Biochemist: The target is bL17, a protein of the bacterial large ribosomal subunit. The site is mostly helical, with hydrophobic side chains among basic ones, and the binder is a nanobody.

Target: MKKLNVNAAHRLSMMRGMAESIIMTEKIETTVAKAKFLRGFVEKIITTAKASGIHPRRQAARHIKSREAMAKLFKELGPRYKDRPGGYTRIIRLGSRQGDGAQICRIELVK

Starting binder: DVQLVESGGGLVQPGGSLRLSCAASESISGIDLMAWYRQGPGEQRELVAVITDIGFALYADSVKGRFTISRDNAKNMVYLLMSNLRPEDTAVYYCNRFDKEPWGQGTQVTVSS

The predicted pose of the binder on its target:
Amino acid sequence: MKKLNVNAAHRLSMMRGMAESIIMTEKIETTVAKAKFLRGFVEKIITTAKASGIHPRRQAARHIKSREAMAKLFKELGPRYKDRPGGYTRIIRLGSRQGDGAQICRIELVK
Amino acid sequence: DVQLVESGGGLVQPGGSLRLSCAASESISGIDLMAWYRQGPGEQRELVAVITDIGFALYADSVKGRFTISRDNAKNMVYLLMSNLRPEDTAVYYCNRFDKEPWGQGTQVTVSS
């Protein structure tokens, strides 16, 4: 039986890395296409961090490797959005990039 | 170790919808990735969708916008909602722990006018 879809594994690894960057810096610039996927991923991670106990920490740790990012996620971001049912990020379009015309945006945590 | 039983397949006309279900014999809350695969006649098994333990999903381009994977960790269930079905979606559909043995028997989906 063939192992399936190395590309899916690579895309997930990229999303995990970018999510970690958003957790630490609270905003990044990227393409609109990537930001749409990243929004869904980051918001699910933050929702996990709103719960208490070892299980949510183990779930989040599958996706976030940095100890500093894990600490911020549970100590700061989870509590920050405790009473918000979703929508912890927003996407702000910044226009087209010179050269290749890619649509660029900033994805950031809402305050 | 984990037995996965697929159900919900059947015969449906083009443009129709089906919801596939996958029942796990053990808790799936500790399993990172759950996936749906399919194998058409004379074809190799291909990944259709994969979902993480926190509900983030990725899809094959051929089904994007038409299929939705979900999982209910509390009920040990994984689902595939298929809409706007096409004849080329005809296949045996398998639920799996991201390409790990053993594979279940699958559930047949046939899309034909």

Structural biologist: Every structure and binding outcome here is computed, and none is measured. Numbering runs sequentially along each chain, without an antibody scheme. Each variant carries replacements in the template, meaning the best binder so far.

Biochemist: Take threonine 52 to valine with aspartate 99 to leucine. Thr52, in CDR2, rests against target Leu12 and His63, while Asp99, in CDR3, grazes target Met1 and Lys2. Is that a binding gain, a loss, or neutral?

Structural biologist: A predicted loss, with no reliable placement on the target. Both replacements remove polar groups, and either could be responsible.

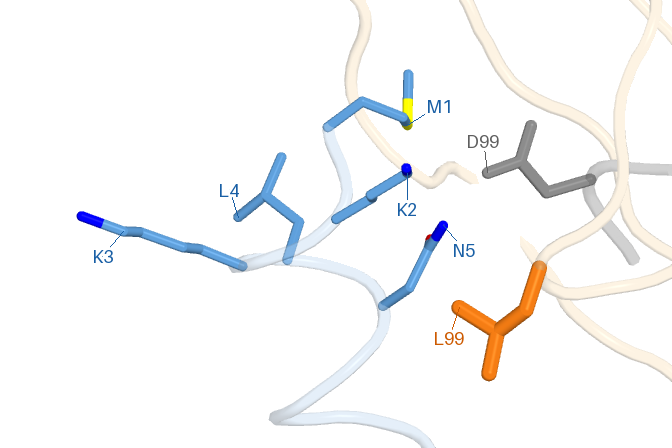
Aspartate 99 to leucine near target Met1 through Asn5, with the old side chain gray, the new one orange and target residues blue. Only one of the repeated predictions is pictured each time, with dashes for its possible hydrogen bonds; the text counts only contacts that most of the models share.

Biochemist: In CDR1, Asp32 forms a salt bridge with target Arg16 and lies against Arg62. Binder Phe98 brushes target Asn5. Is aspartate 32 to asparagine with phenylalanine 98 to tyrosine likely to be stickier?

Structural biologist: No, it is predicted to be far less sticky, and its pose is uncertain. Neutralizing the aspartate may cost the salt bridge, but the added hydroxyl could also interfere.

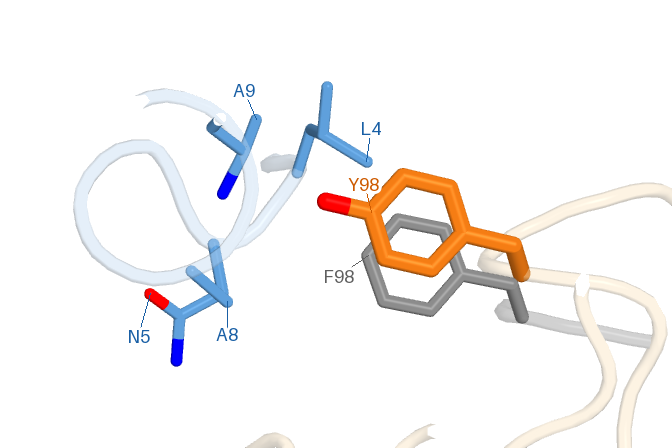
Phenylalanine 98 to tyrosine beside target Leu4, Asn5, Ala8 and Ala9.

Biochemist: The backbone of Gly30 hydrogen-bonds to target Arg62. Binder Asp53 forms a salt bridge with that arginine and a hydrogen bond with target His63. Should glycine 30 to aspartate with aspartate 53 to serine be avoided?

Structural biologist: Yes, predicted binding drops. The new contacts are unclear, but a carboxylate at 30 apparently cannot stand in for the one at 53.

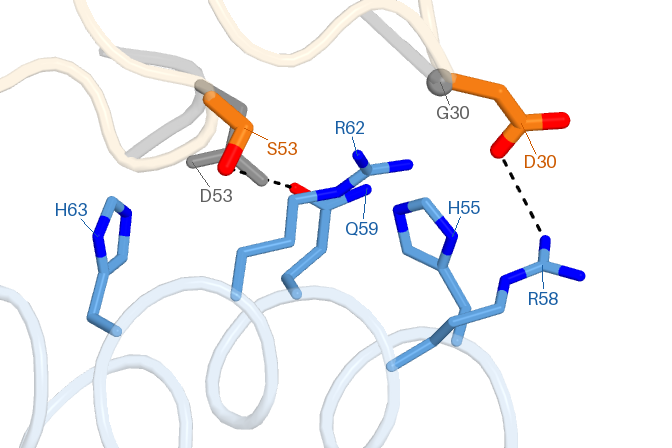
Glycine 30 to aspartate and aspartate 53 to serine, with target Arg58, Arg62 and His63.

Biochemist: Ile54, in CDR2, nestles among target Phe41, Lys44, Gln59 and His63. How would you label isoleucine 54 to alanine: gain, loss, or neutral?

Structural biologist: A large predicted loss, without a dependable pose. Alanine's methyl group is probably too small to fill the space between those side chains.

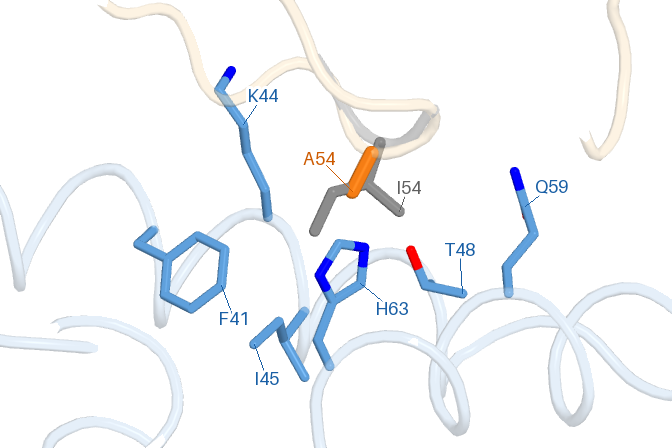
Isoleucine 54 to alanine, laid onto the template's pose, among target Phe41, Lys44, Gln59 and His63.

Biochemist: Gly55 only skims target Lys44, while binder Phe56 sits against target Met15, Phe37 and Phe41. Would glycine 55 to aspartate with phenylalanine 56 to asparagine make the binder stickier?

Structural biologist: No, I expect it to be much less sticky. No clear pose emerges. A small amide probably covers that hydrophobic patch poorly, and losing glycine may also strain the loop.

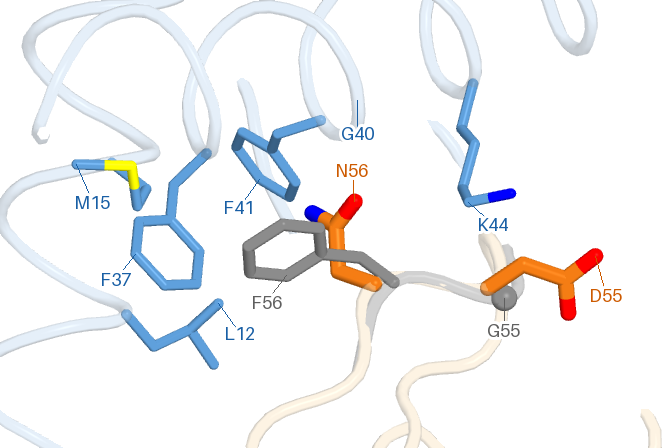
Glycine 55 to aspartate and phenylalanine 56 to asparagine, laid onto the template's pose, with target Met15, Phe37, Phe41 and Lys44.

Biochemist: Should we avoid aspartate 53 to leucine, at the position that pairs with target Arg62 and His63?

Structural biologist: Yes, computed binding falls sharply, and the placement becomes unreliable. Leucine branches like aspartate but offers neither charge nor a hydrogen-bond acceptor, so shape alone seems insufficient.

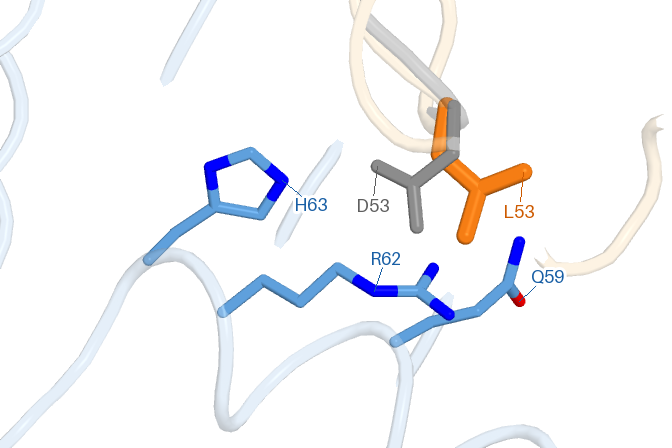
Aspartate 53 to leucine, laid onto the template's pose, near target Gln59, Arg62 and His63.

Biochemist: Leu58 leans on target Ala8 and Arg11. Is leucine 58 to tryptophan a gain, a loss, or neutral?

Structural biologist: A loss in the predictions. There is no trustworthy pose to inspect, though the indole may be too bulky to lie against that helix.

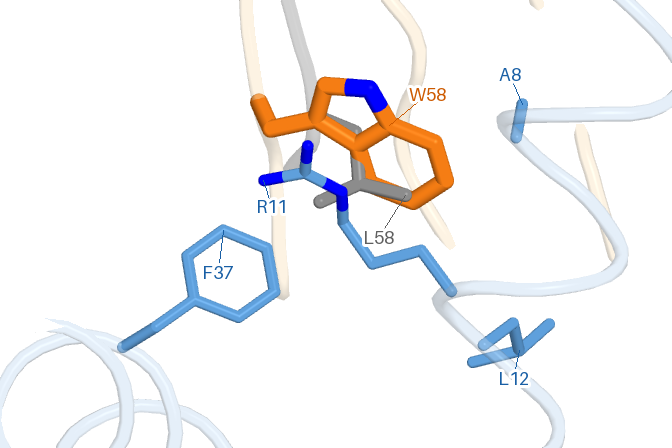
Leucine 58 to tryptophan beside target Ala8, Arg11, Leu12 and Phe37.

Biochemist: Consider aspartate 32 to glutamine with phenylalanine 98 to leucine. The aspartate meets target Arg16 and Arg62, and the ring just reaches target Asn5. Is this likely to stick better?

Structural biologist: No, it is modelled as sticking far worse, with no settled position. Both variants that neutralize Asp32 also alter Phe98, so I cannot separate the charge from the ring.

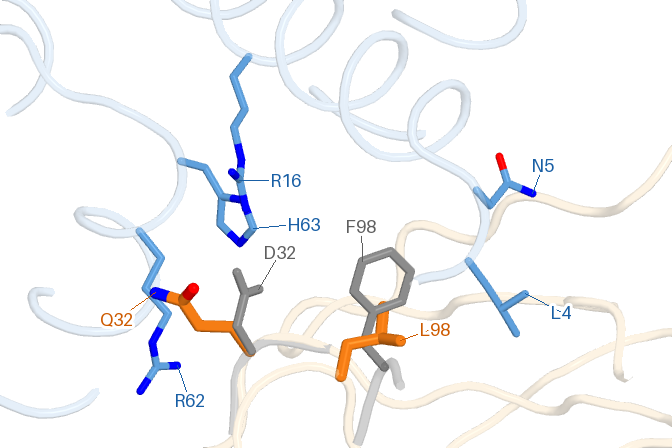
Aspartate 32 to glutamine and phenylalanine 98 to leucine, laid onto the template's pose, with target Asn5, Arg16 and Arg62.

Biochemist: Gly30 and Asp53 both engage target Arg62. Is glycine 30 to leucine with aspartate 53 to glycine one to avoid?

Structural biologist: Yes, expected binding drops steeply, and the contacts cannot be assigned. Losing the carboxylate is a plausible cause, although moving a glycine could also reshape the loops.

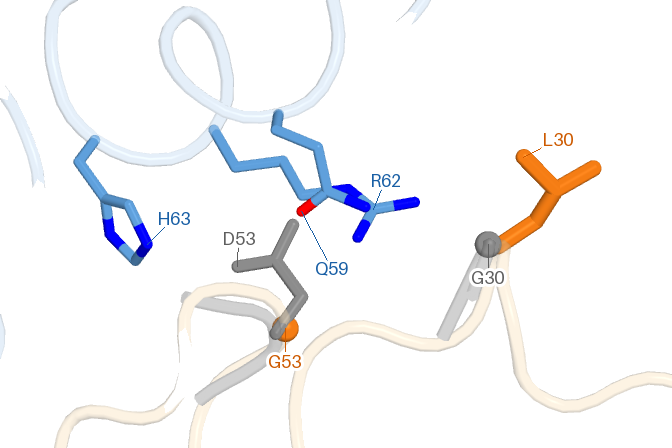
Glycine 30 to leucine and aspartate 53 to glycine near target Gln59, Arg62 and His63.

Biochemist: Aspartate 53 to threonine keeps a polar group at the position facing target Arg62 and His63. Gain, loss, or neutral?

Structural biologist: A large computed loss, with the pose in doubt. A neutral hydroxyl on a beta-branched side chain seems a poor substitute for the carboxylate.

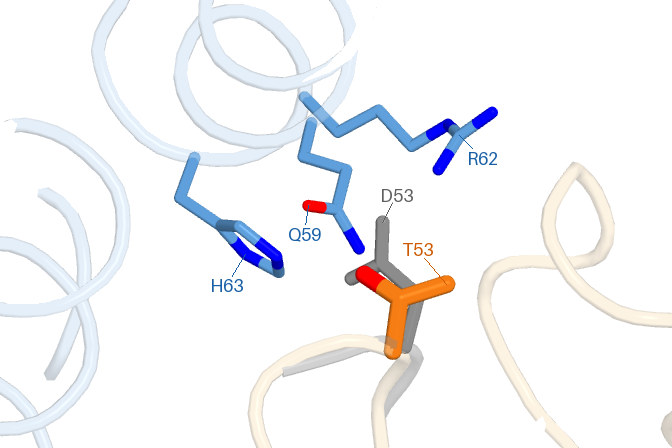
Aspartate 53 to threonine, laid onto the template's pose, beside target Gln59, Arg62 and His63.

Biochemist: Ile54 contacts target Phe41, Lys44, Gln59 and His63, and binder Phe98 grazes target Asn5. Is isoleucine 54 to leucine with phenylalanine 98 to glycine likely to be stickier?

Structural biologist: No, far less sticky by prediction, with no convincing arrangement. Leucine's different branching may fit badly, but removing the ring at 98 could equally account for it.

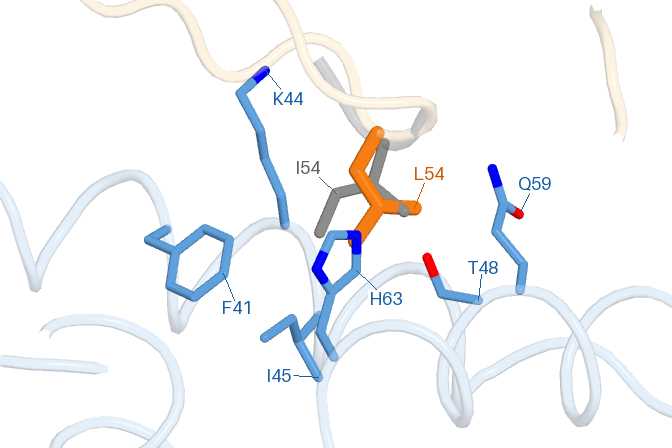
Isoleucine 54 to leucine among target Phe41, Lys44, Gln59 and His63.

Biochemist: Aspartate 53 to glutamate lengthens the acidic partner of target Arg62 and His63. Should it be avoided?

Structural biologist: Yes, modelled binding is much weaker, and the pose is unresolved. Since the charge is retained, reach and geometry probably matter too.

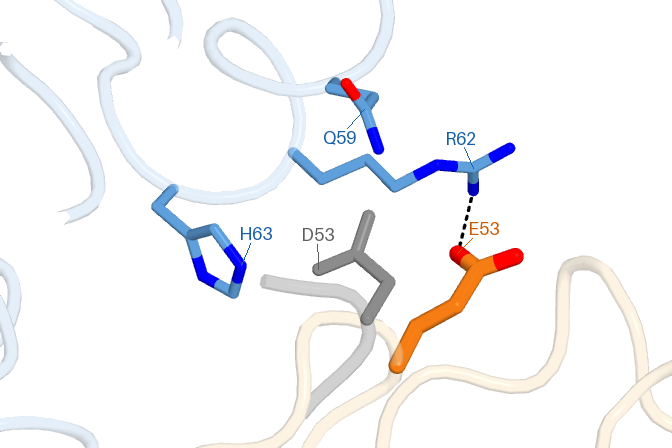
Aspartate 53 to glutamate with target Gln59, Arg62 and His63.

Biochemist: Tyr59, in CDR2, has only glancing contact with target Arg11. Would you call tyrosine 59 to lysine a gain, a loss, or neutral?

Structural biologist: A predicted gain, and this variant becomes the template. Lys59 makes similarly marginal contact with target Arg11, so the contacts do not explain the improvement.

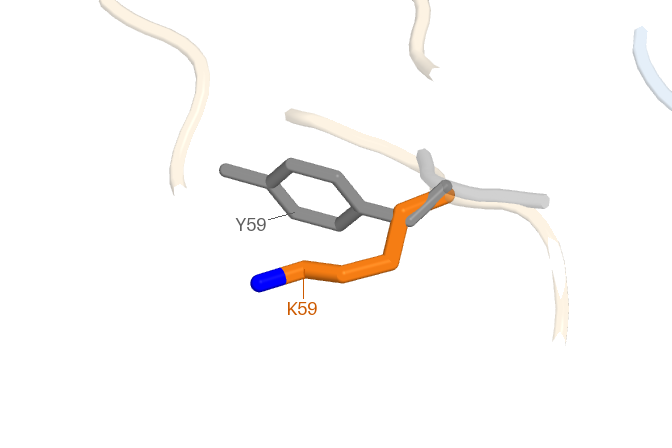
Tyrosine 59 to lysine, with no target residue close enough to be drawn.

Biochemist: In this template, Leu33 rests on target Leu12, and binder Asp53 lies against target Arg62, keeping its salt bridge and its bond to His63. Would leucine 33 to tyrosine with aspartate 53 to threonine be stickier?

Structural biologist: No, it is predicted to be much less sticky and cannot be placed reliably. Threonine at 53 is already unfavorable alone, so this says little about the tyrosine.

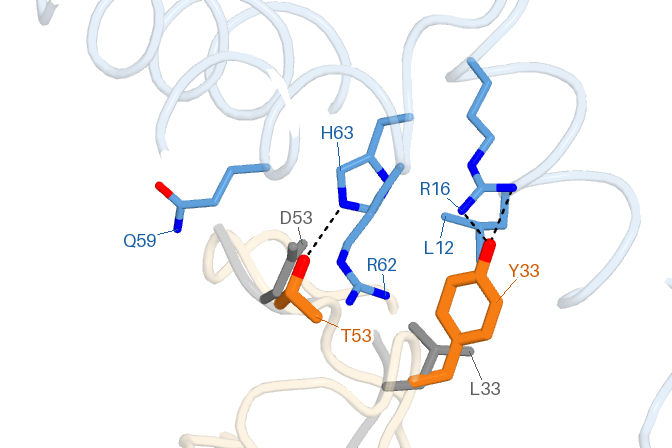
Leucine 33 to tyrosine and aspartate 53 to threonine near target Leu12, Arg16, Arg62 and His63.

Biochemist: Asp99 now touches and hydrogen-bonds to target Asn5, while binder Asp53 holds target Arg62 and His63. Should aspartate 53 to tyrosine with aspartate 99 to leucine be avoided?

Structural biologist: Yes, predicted binding falls a long way, leaving no credible pose. Each replacement removes a hydrogen-bonding carboxylate, and both may contribute.

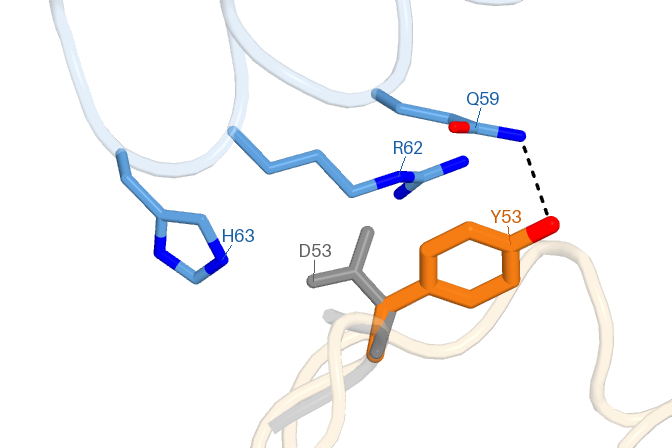
Aspartate 53 to tyrosine beside target Gln59, Arg62 and His63.

Biochemist: Gly30 bonds through its backbone to target Arg62, and binder Asp99 bonds to target Asn5. What label fits glycine 30 to arginine with aspartate 99 to serine: gain, loss, or neutral?

Structural biologist: A computed gain, so both enter the template. Arg30 keeps the backbone bond, despite sitting near the like charge of target Arg58, and Ser99 still hydrogen-bonds to target Asn5. Elsewhere, binder Tyr37 gains contact with target Leu4, binder Leu58 with target Leu12, and the backbone of binder Phe98 bonds to target Asn5. The smaller serine may let CDR3 settle closer, but neither replacement is tested alone.

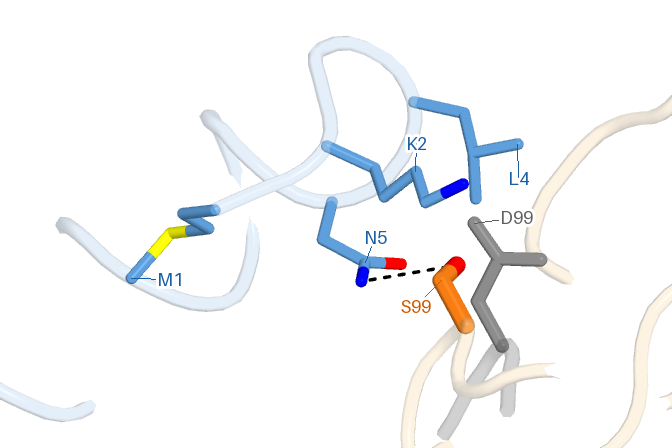
Aspartate 99 to serine near target Met1, Lys2, Leu4 and Asn5.

Biochemist: Leu33 contacts target Leu12, and binder Val50 scarcely reaches target Ala8. Is leucine 33 to isoleucine with valine 50 to isoleucine likely to make the binder stickier?

Structural biologist: Yes, it is predicted to be stickier, and both are carried forward. Ile33 stays against target Leu12, and Ile50 now presses on target Ala8. Binder Arg30 is no longer close to target Arg58, while binder Tyr37 loses its packing against target Asn5. The extra carbon at 50 plausibly fills a gap, though the credit belongs to the pair.

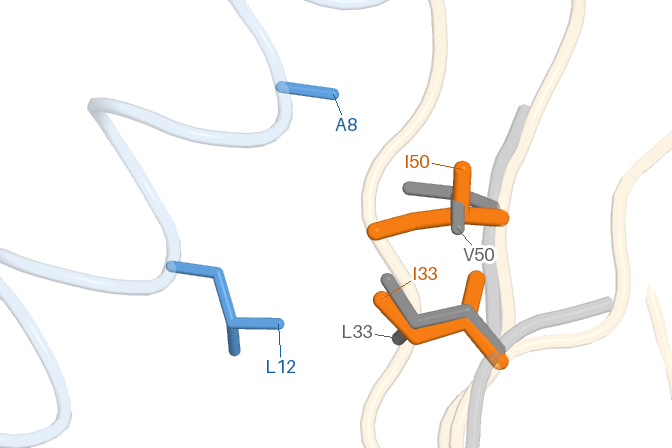
Leucine 33 to isoleucine and valine 50 to isoleucine with target Ala8 and Leu12.

Biochemist: Phe98 now lies against target Asn5, Ala8 and Ala9, with its backbone bonded to that asparagine. Should phenylalanine 98 to leucine be avoided?

Structural biologist: Yes, expected binding drops greatly, and the pose is uncertain. The flat ring probably covers that helix face better than leucine can. Replacing it may also have contributed to the earlier paired losses.

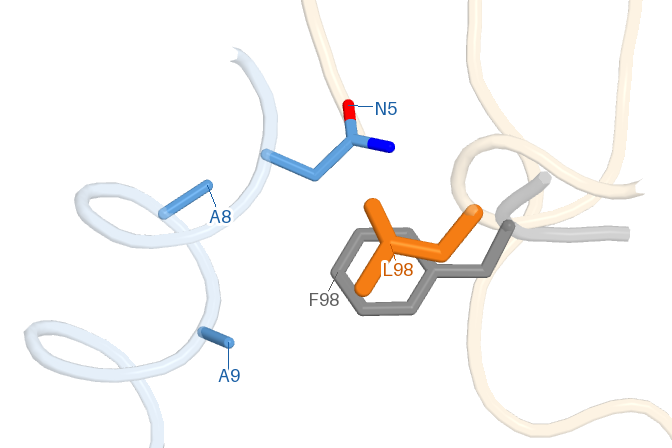
Phenylalanine 98 to leucine beside target Asn5, Ala8 and Ala9.

Biochemist: Which design comes out best overall?

Structural biologist: The template carrying glycine 30 to arginine, leucine 33 to isoleucine, valine 50 to isoleucine, tyrosine 59 to lysine and aspartate 99 to serine. It is predicted to bind far better than the starting binder, with a confidently modelled interface.

Final binder: DVQLVESGGGLVQPGGSLRLSCAASESISRIDIMAWYRQGPGEQRELVAIITDIGFALKADSVKGRFTISRDNAKNMVYLLMSNLRPEDTAVYYCNRFSKEPWGQGTQVTVSS

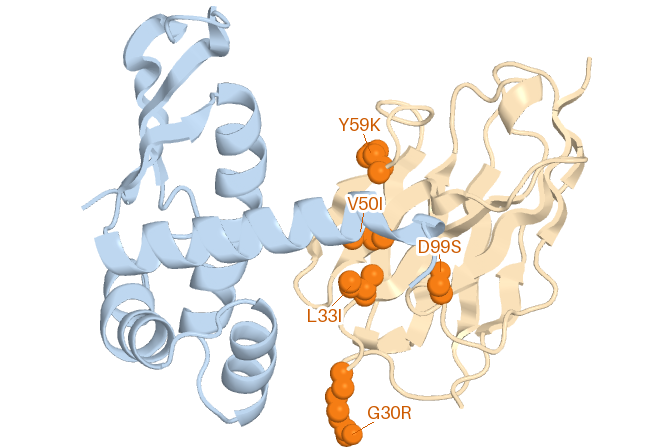
The whole final complex, with the target pale blue, the binder pale orange and side chains that differ from the start as orange spheres.

Biochemist: So what does this target want from a binder?

Structural biologist: The predictions favor closely fitted hydrophobic side chains. The clearest cases are binder Ile54 beside target Phe41, and binder Phe98 over target Ala8 and Ala9. Binder Phe56 covers target Leu12, Met15, Phe37 and Phe41, although it is only replaced in a pair. Medium aliphatic residues at binder positions 33, 50 and 58 suit the helix bearing target Ala8 and Leu12, and framework Tyr37 and Trp103 meet target Leu4.

Among polar residues, they favor aspartate at binder position 53 over every alternative tried. In the final model it keeps its hydrogen bond to target His63, though not its salt bridge. Binder Asp32 pairs with target Arg16, binder Thr52 rests on target Leu12 and His63, and binder Ser99 bonds to target Asn5, but none of these three is tested alone.

They disfavor shrinking Ile54, trading away the Phe98 ring, putting tryptophan at 58, or replacing Asp53, even with glutamate.